The target is a discoidin domain-containing protein from Streptomyces, possibly a single domain of it: MDGPSSSADETPDFPARAANDGDPETRWSSPAEDDAWWQVELDRPVRLGKVALHWQDAHPSAYRVEVSADGRTWRTAAAVTDGRGGRETLRMDEPDVRHVRVQGEKRATRYGYSLWSVEAYAVRD

Our starting binder is a nanobody of 123 residues: QVQLQESGGGLVQAGDSLRLSCAASGRSISDYAMGWFRQAPGKEREFVAASLHGTYYADSVKGRFTISRNNAKNTVYLQMNSLKPEDTAVYYCVASSRVLNIRRWRGGEVDYWGQGTQVTVSS

This is the structural model for those sequences.
């Protein structure tokens, strides 16, 4: 896996990898498009239990976290219809996850989406 | 559910090497981010090293310490070379269910802590 990807980056200064580099001072930013997305491939399949998102002020009011085993067939693991930005934690229990996608649906502002970080966690027992 | 037991600490002289081991039980470590934190006297616990997708190190130990794991033995190691008195601390083996963003690991994101093993480096 070569790292995260996105539907598009607003500028080269805010690339997809900045949401997954472990640096809280870097971010990914999308163009102003409701359906913009960010995704990443995990290095092995996991049973996915939680996704934590740290949104910048430019955030969706509605979005989904989707998961996939093969990067081609996707299912919704969590949906948000009242997104407020900032730190949002989404709980799930999804087997055989190799890919995670944050799929926008509706912008809360006139800007695109910006993510300071995406964190993902396997199920804890 | 994951239990972690460190070993291999002790008293050594500056410049020496020491290898810490961490035996895990309860769950396979293959699905976890594994790592090491340390706590020097009078200081907060600090990140030392992590292993999941790749390996990551605190700046203070880069080039001197190496984290490795043997998933078949359910064991994690920390090889510590060129030890300095500043490395004196209790070293904790840690595990996290995190599957992304390992480079900046804070203690609040640790799911399981070992009991700790003392490393003392004398002049």
């Amino acid at each position: 896996m070569d790292g995260p990807s996105s539907s598009a980056d607003e500028t080269p200064d805010f690339p997809a990898r900045a949401a997954n580099d472990g640096d809280p001072e870097t971010r990914w930013s999308s163009p102003a498009e409701d359906d913009a997305w960010w995704q990443v491939e995990l290095d092995r399949p996991v049973r996915l239990g939680k996704v934590a998102l740290h949104w910048q002020d430019a955030h969706p009011s509605a979005y989904r976290v989707e998961v996939s085993a093969d990067g081609r067939t996707w299912r919704t693991a969590a949906a948000v219809t009242d997104g407020r930005g900032g730190r949002e934690t989404l709980r799930m229990d999804e087997p055989d996850v190799r890919h995670v996608r944050v799929q926008g649906e509706k912008r809360a502002t006139r800007y695109g989406y910006s993510l300071w970080s995406v964190e993902a966690y396997a199920v804890r027992d | 559910q994951v239990q972690l037991q460190e070993s291999g600490g002790g008293l050594v002289q500056a410049g020496d090497s020491l290898r810490l081991s961490c035996a895990a039980s309860g769950r396979s470590i293959s699905d976890y981010a594994m790592g090491w934190f340390r706590q020097a006297p009078g200081k907060e616990r600090e990140f030392v090293a992590a292993s999941l997708h790749g390996t990551y190190y605190a700046d203070s130990v880069k080039g001197r310490f190496t984290i490795s794991r043997n998933n078949a033995k359910n064991t994690v190691y920390l090889q510590m070379n060129s030890l300095k008195p500043e490395d004196t601390a209790v070293y904790y083996c840690v595990a996290s269910s995190r599957v992304l963003n390992i480079r900046r690991w804070r203690g609040g994101e640790v799911d399981y802590w070992g009991q700790g093993t003392q490393v003392t480096v004398s002049s």

We number each chain sequentially, without an antibody numbering scheme. All the structures and binding outcomes are computed; nothing is measured at the bench.

Now, the site. The binder's third loop, CDR3, runs along a target strand, its Ser97 and Val99 pairing backbones with target Ala122 and Ala120. Binder Leu100 rests against target Val40, Leu42 and Ala120. Near the end of the target chain, binder Arg27 and Asp111 form salt bridges with target Asp125 and Arg124. The other loops, CDR1 and CDR2, reach target Arg44 and Asp43.

Each variant is built from, and compared with, the best design so far, which we call the baseline. Changes are always in the binder.

## Variant 1

Here is the prediction for Ser30Ala/Leu100Pro: binding is down. Ser30's backbone hydrogen-bonds to target Arg44 and Leu100 covers a hydrophobic patch, but the variant cannot be placed reliably. Proline may distort CDR3 right beside its strand pairing. We keep the starting design.

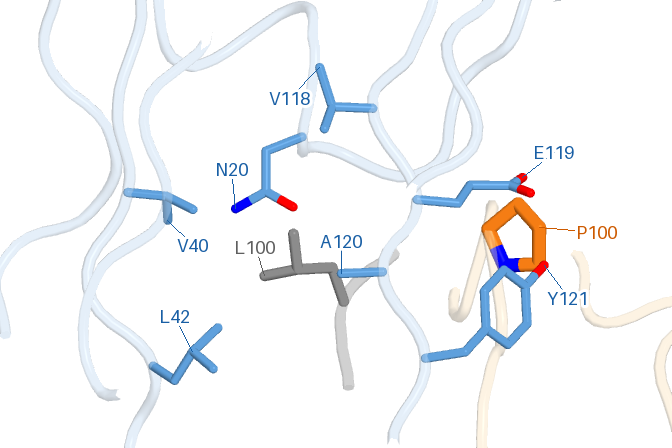
Leu100Pro overlaid on the earlier pose near target Val40, Leu42 and Ala120, with the old side chain gray, the new one orange and target residues blue. Only one of the repeated predictions is pictured each time, with dashes for its possible hydrogen bonds; the text follows the consensus of the predictions, so the two can differ.

## Variant 2

Val99Ile/Leu100Met leaves the binder's predicted hold on the target tighter. Ile99 keeps the backbone pairing with target Ala120 and reaches target Val46 in place of Leu42. Met100 retains leucine's partners and adds the target's Val100 and Val118. The extra reach of these side chains plausibly suits the hydrophobic surface. Elsewhere, binder Leu52 and Arg103 gain hydrogen bonds to target Arg44 and Asp21. Both changes carry forward.

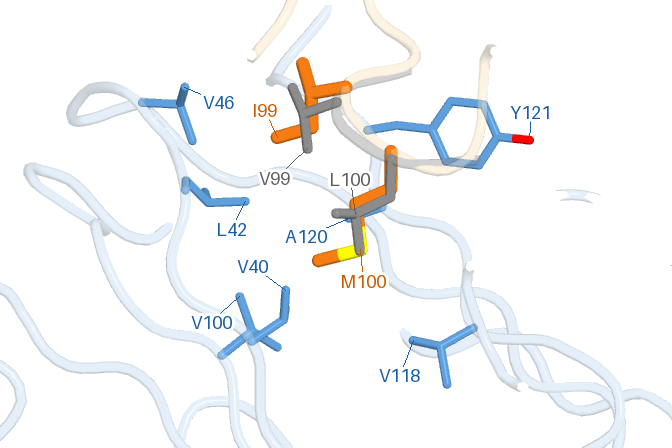
Val99Ile/Leu100Met among target Val40, Leu42, Val46, Val118 and Ala120.

## Variant 3

The Arg27Lys/Tyr32Glu variant, set against the baseline, is predicted to be a much weaker binder. In the baseline's CDR1, Arg27 pairs with target Asp125, while Tyr32 hydrogen-bonds to target Arg44 and Val123. The variant has no trustworthy placement. Lysine preserves the charge, so we might suspect the new glutamate near the target's acidic end, but the two changes are not separated. Neither is kept.

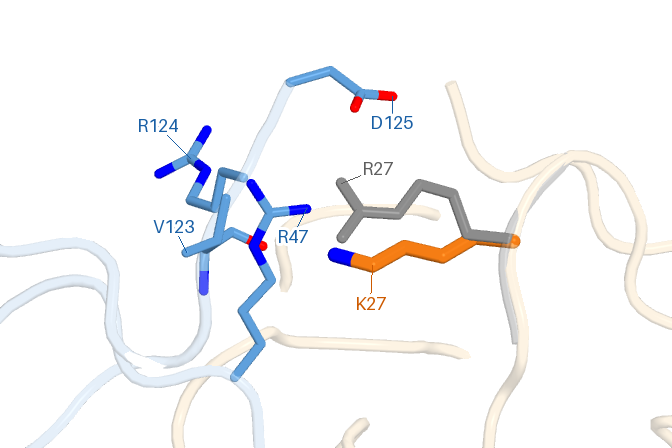
Arg27Lys overlaid on the earlier pose, near target Arg47 and Asp125.

## Variant 4

Arg98Asn/Arg103Leu is expected to favor complex formation strongly. Asn98 stays against target Tyr121, although arginine's salt bridge to target Glu119 disappears. Leu103 exchanges a hydrogen bond to target Asp21 for packing against target Gly22 and Pro24. Binder His53 also pairs backbones with target Asp43, and binder Asp31 meets target Arg47.

Perhaps shedding these long, charged side chains from CDR3 lets all the loops settle more closely. This becomes the baseline.

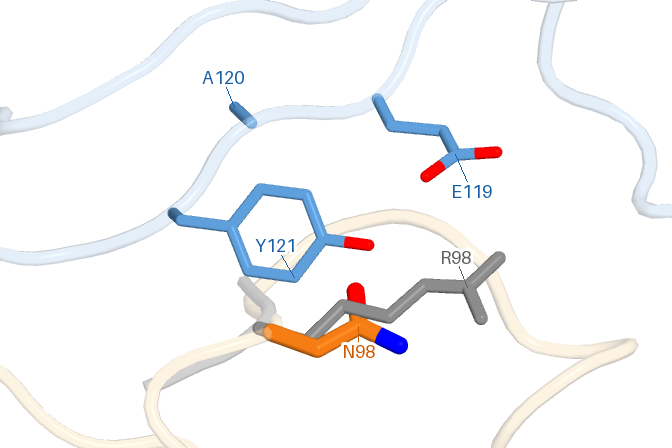
Arg98Asn beside target Glu119, Ala120 and Tyr121.

## Variant 5

For Ser97Thr/Asp111Ser, the computed call is that binding goes down. Thr97 reproduces serine's contacts with target Ala122 and Arg124. Ser111, at the far end of CDR3, gives up the salt bridge to that arginine, which seems the likelier cost. The baseline stands.

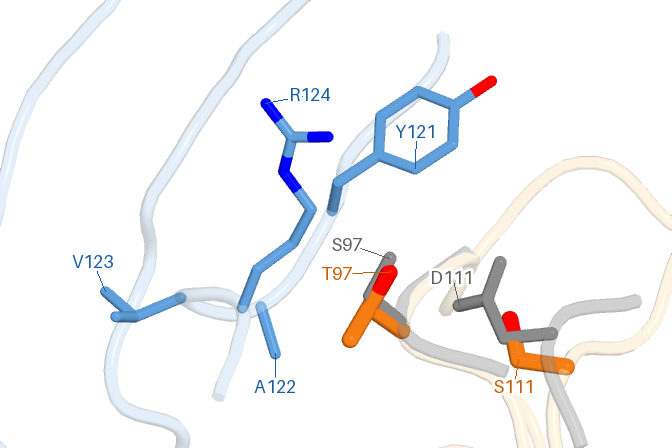
Ser97Thr/Asp111Ser near target Ala122 and Arg124.

## Variant 6

Leu52Met/Tyr56Ile leaves the modelled grip far looser. In CDR2, Met52 preserves the backbone hydrogen bond to target Arg44, and neither residue at position 56 engages the target consistently. However, binder His53 loses its backbone pairing with target Asp43, suggesting a shift in loop shape. We discard both.

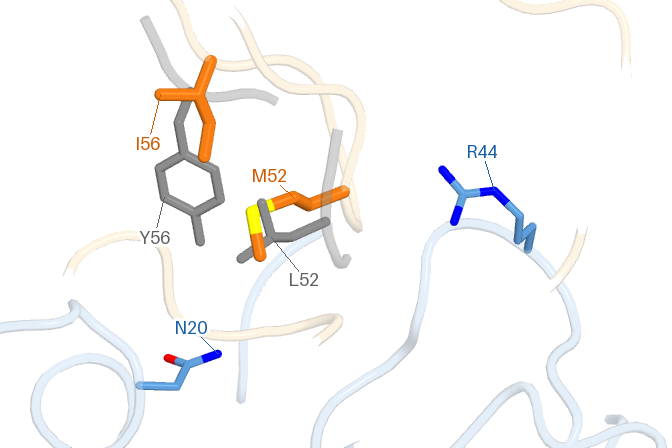
Leu52Met/Tyr56Ile with target Asn20 and Arg44.

## Variant 7

Compared with the baseline, Ala33Leu/Asn98Met is a far weaker binder in the prediction. Ala33, in CDR1, only grazes target Arg44, and Asn98 lies against target Tyr121. Larger side chains might crowd the loops, but without a dependable structure for the variant, that is a guess. We keep neither.

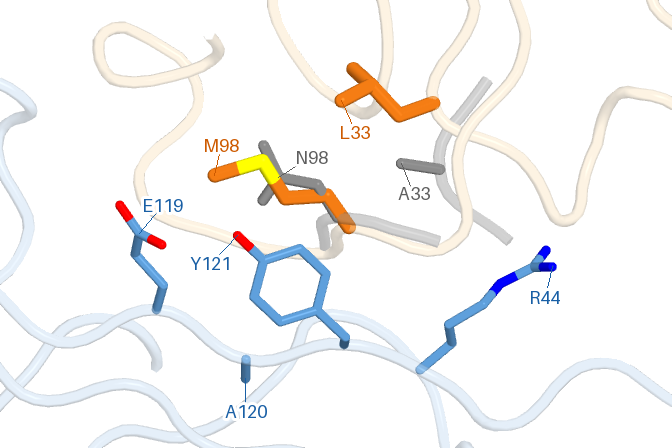
Ala33Leu/Asn98Met with target Arg44, Glu119 and Tyr121.

## Variant 8

Gly54Ser/Arg106Ile is predicted to favor complex formation. Ser54, in CDR2, brushes target Met1 as well as the Asp43 that glycine skims. Position 106, in CDR3, has no lasting contact before or after. The contacts hardly explain the gain, though serine could make its loop less floppy. Both changes join the baseline.

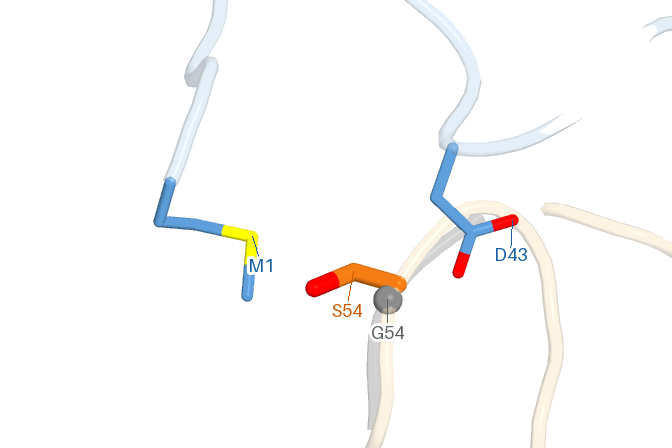
Gly54Ser near target Met1 and Asp43.

## Variant 9

The prediction for Tyr32Val/Thr55Tyr is that binding falls sharply. Val32 keeps the backbone bond to target Arg44, and position 55 still only skims target Asp43. But binder Asp31 loses its contacts with target Val46 and Arg47, so the Tyr32 ring may help position CDR1. Nothing carries forward.

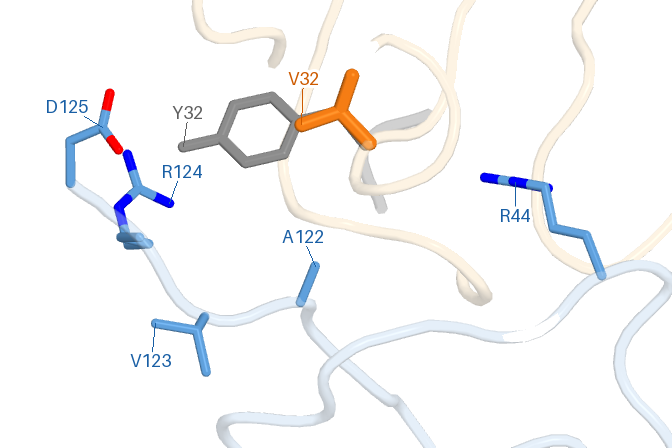
Tyr32Val near target Arg44, Val123 and Asp125.

## Variant 10

With Leu52Ile/Ile102Leu, the computed hold is much looser. Ile52 still bonds through its backbone to target Arg44, while Leu102 loses a faint contact with target Gly22 and Asp21. Binder His53 comes off target Leu42, and binder Gln1 off target Asp125. Both replacements of Leu52 thus coincide with a disturbed His53, hinting that leucine's shape supports its neighbor. The baseline stays.

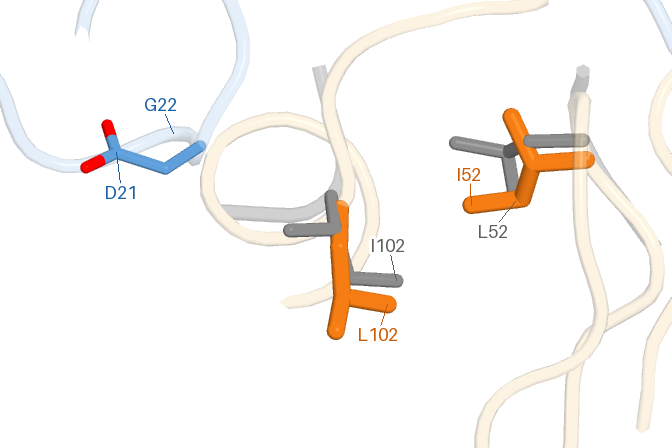
Leu52Ile/Ile102Leu with target Asp21 and Gly22.

## Variant 11

The Asp31Asn/Ile99Thr variant is modelled as a much weaker binder than the baseline. Asn31 leaves target Val46 but adds hydrogen bonds to target Arg44 and Val123. Thr99 touches more of the target than isoleucine does, including Leu42 and Tyr121. Why the loss, then? Burying a hydroxyl in a hydrophobic patch may be costly, and binder Gln1 and Arg27 both lose hydrogen bonds. We drop the pair.

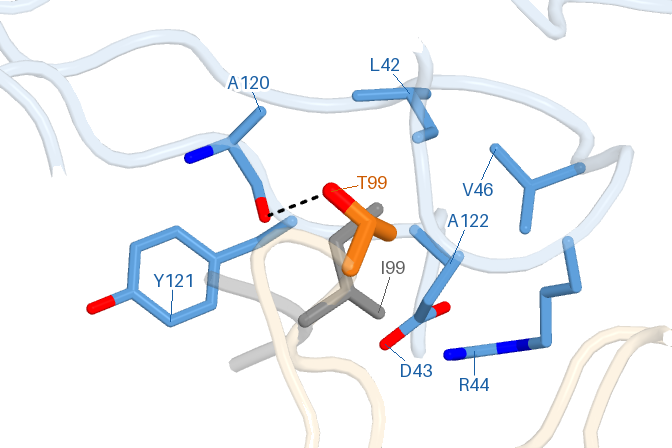
Ile99Thr among target Leu42, Val46, Ala120 and Tyr121.

## Variant 12

His53Asn/Thr55His is expected to disfavor complex formation strongly. Asn53 still meets target Leu42 and hydrogen-bonds to target Asp43, but no longer backbone to backbone. His55 loses threonine's light touch on that aspartate. CDR2 may need quite precise geometry here. Neither change stays.

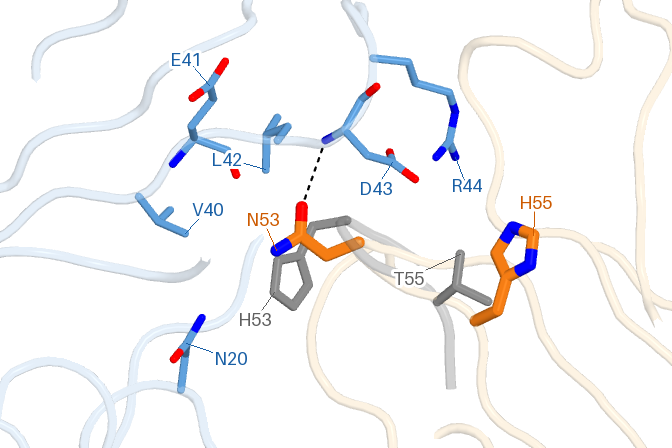
His53Asn/Thr55His beside target Leu42, Asp43 and Arg44.

## Variant 13

Here is the call for Ser51Ala/Ser97Phe: predicted binding is far down. Ala51 loses a marginal contact with target Asp43. Phe97 keeps the pairing with target Ala122 and spreads onto target Val123, yet binder Gln1, Ser30 and Asp31 all lose contacts. The bulky ring may push CDR1 aside. We stay with the baseline.

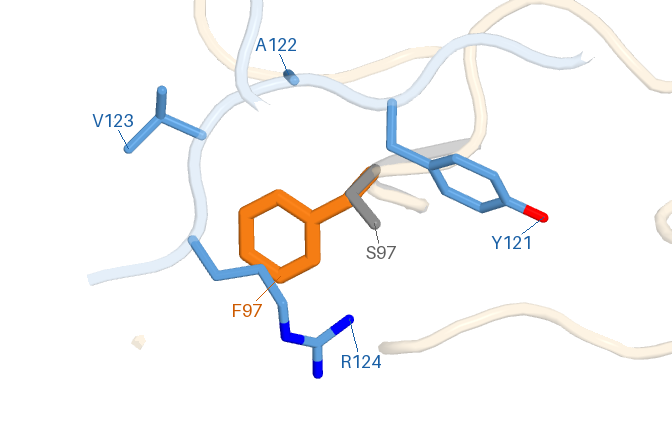
Ser97Phe along target Ala122, Val123 and Arg124.

## Variant 14

Ser97Met/Asn98Met leaves the predicted hold much looser. The methionines preserve the contacts with target Tyr121, Ala122 and Arg124. Around them, binder Tyr32 and Tyr112 replace Gln1 in bonding to target Asp125, while binder Asp31 stops packing against target Val46 and Arg47. Again, bulk here seems to disturb CDR1. We set both aside.

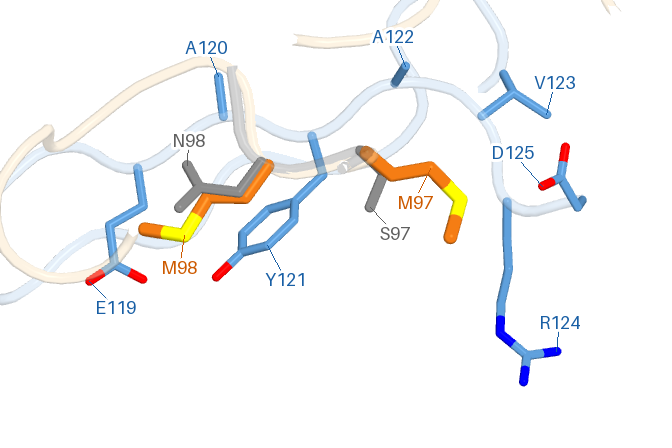
Ser97Met/Asn98Met along target Tyr121, Ala122 and Arg124.

## Variant 15

Set against the baseline, Arg27Asp/Ile99Val is computed to be a far weaker binder. Arg27 forms a salt bridge with target Asp125, and Ile99 covers target Val46 and Ala120; where the variant sits is uncertain. The starting design accommodates valine at 99, so repulsion between binder Asp27 and target Asp125 is the more tempting explanation. Neither is adopted.

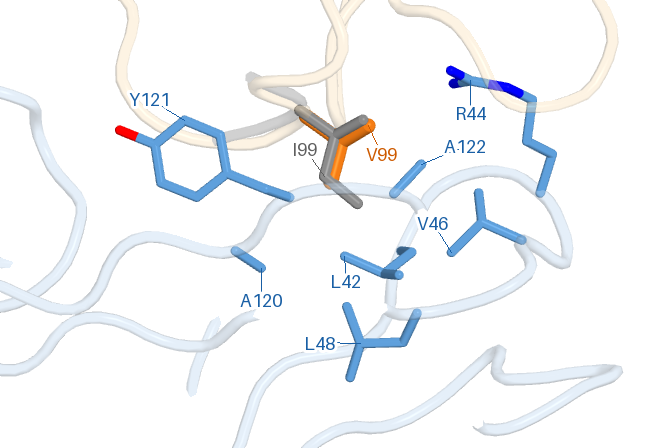
Ile99Val among target Leu42, Val46 and Ala120.

## Variant 16

Ser51Ala/Ser54Gly is predicted to disfavor complex formation. Ala51 loses glancing contacts with target Asp43 and Arg44, and Gly54 no longer reaches target Met1. Binder His53 also loses its backbone pairing with target Asp43, so one or both serines may steady CDR2. We retain the serines.

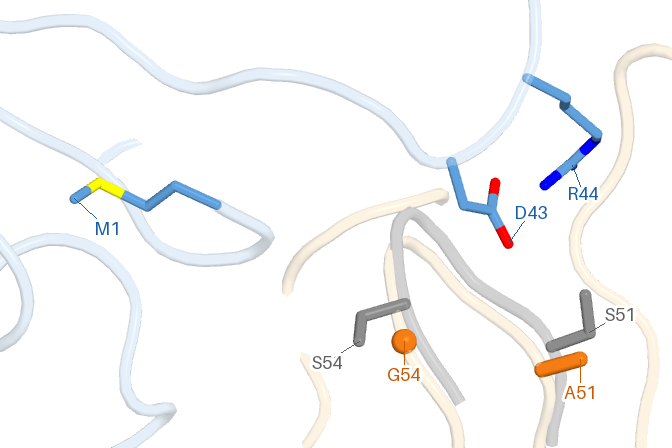
Ser51Ala/Ser54Gly near target Met1, Asp43 and Arg44.

## Variant 17

For Asp31Thr/Tyr56Lys, modelled binding is down by a wide margin. Thr31 keeps the hydrogen bond to target Arg47's backbone but loses the packing against that residue and target Val46. Lys56 gives up tyrosine's slight contact with target Asn20, and binder Gln1 and Arg27 lose hydrogen bonds. Both replacements of Asp31 remove a negative charge near target Arg47, which may contribute. The baseline is unchanged.

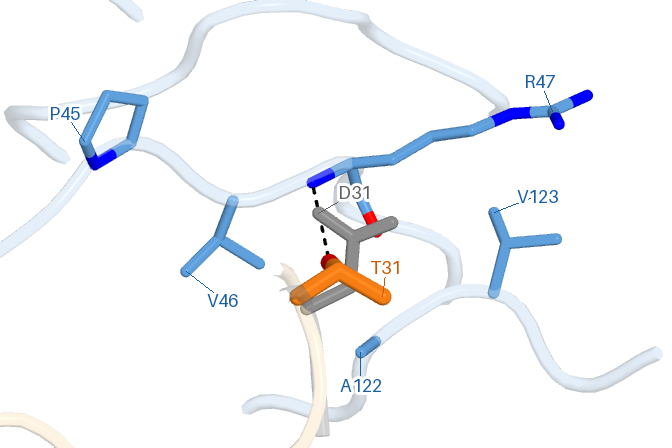
Asp31Thr beside target Val46 and Arg47.

## Variant 18

Arg27Leu/Asp111Ser leaves the expected hold looser than the baseline's. Leu27 abandons target Val123 and Asp125, and Ser111 only grazes target Arg124. Losing both salt bridges plausibly explains the decline. It is milder than in the Arg27Lys/Tyr32Glu and Arg27Asp/Ile99Val variants, suggesting that those suffer from more than a missing arginine. Neither change is kept.

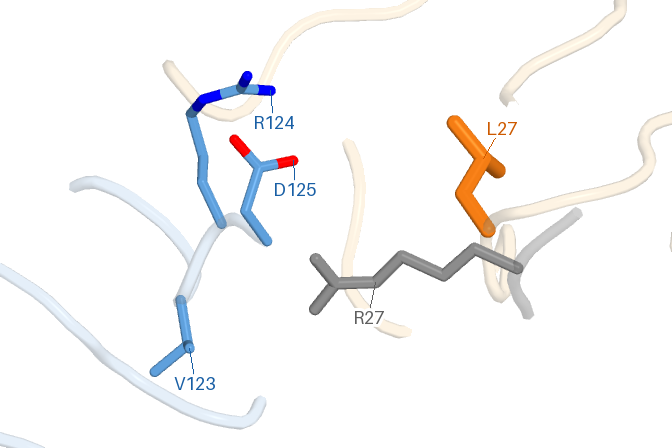
Arg27Leu near target Val123, Arg124 and Asp125.

## The overall best design

The best design is variant 8, which carries Gly54Ser/Arg98Asn/Val99Ile/Leu100Met/Arg103Leu/Arg106Ile relative to the start. It is predicted to bind far better than the starting nanobody, with a confidently modelled interface.

Here is its sequence: QVQLQESGGGLVQAGDSLRLSCAASGRSISDYAMGWFRQAPGKEREFVAASLHSTYYADSVKGRFTISRNNAKNTVYLQMNSLKPEDTAVYYCVASSNIMNILRWIGGEVDYWGQGTQVTVSS

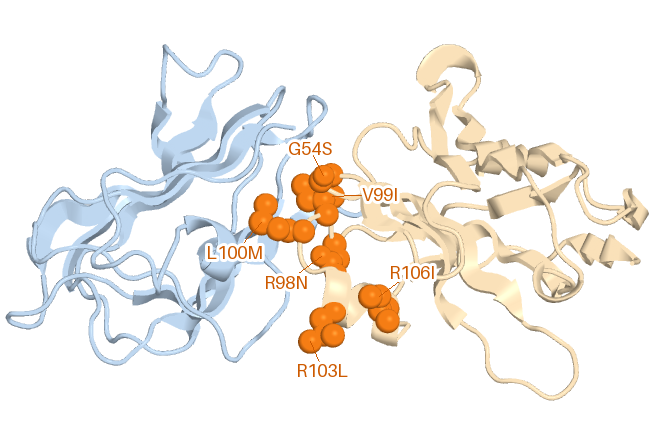
The whole final complex, with the target pale blue, the binder pale orange and side chains that differ from the start as orange spheres.

So what does this target want? Our changes come in pairs, so preferences at single positions are inferences. The predictions favor a CDR3 that pairs backbones with target Ala120 and Ala122, with a small serine at binder position 97 and a compact asparagine at 98. Hydrophobic side chains complete the fit: Ile99 against target Val46 and Ala120, Met100 against target Val118 and Ala120, and Leu103 against target Gly22.

Around that core, they favor complementary charges, with binder Arg27, Arg104 and Asp111 facing target Asp125, Glu119 and Arg124. Arginine is not useful everywhere, though: predicted binding improves in the variants that remove it from 98, 103 and 106. In the other loops, they favor binder Asp31 against target Arg47 and binder His53 paired with target Asp43, apparently supported by an aromatic Tyr32, by Leu52 and by the nearby serines.

What the predictions discourage in the binder is bulk at 97 and 98, a polar residue at 99, proline at 100, an acid at 27, and changes that reshape CDR1 or CDR2, even at side chains that scarcely meet the target.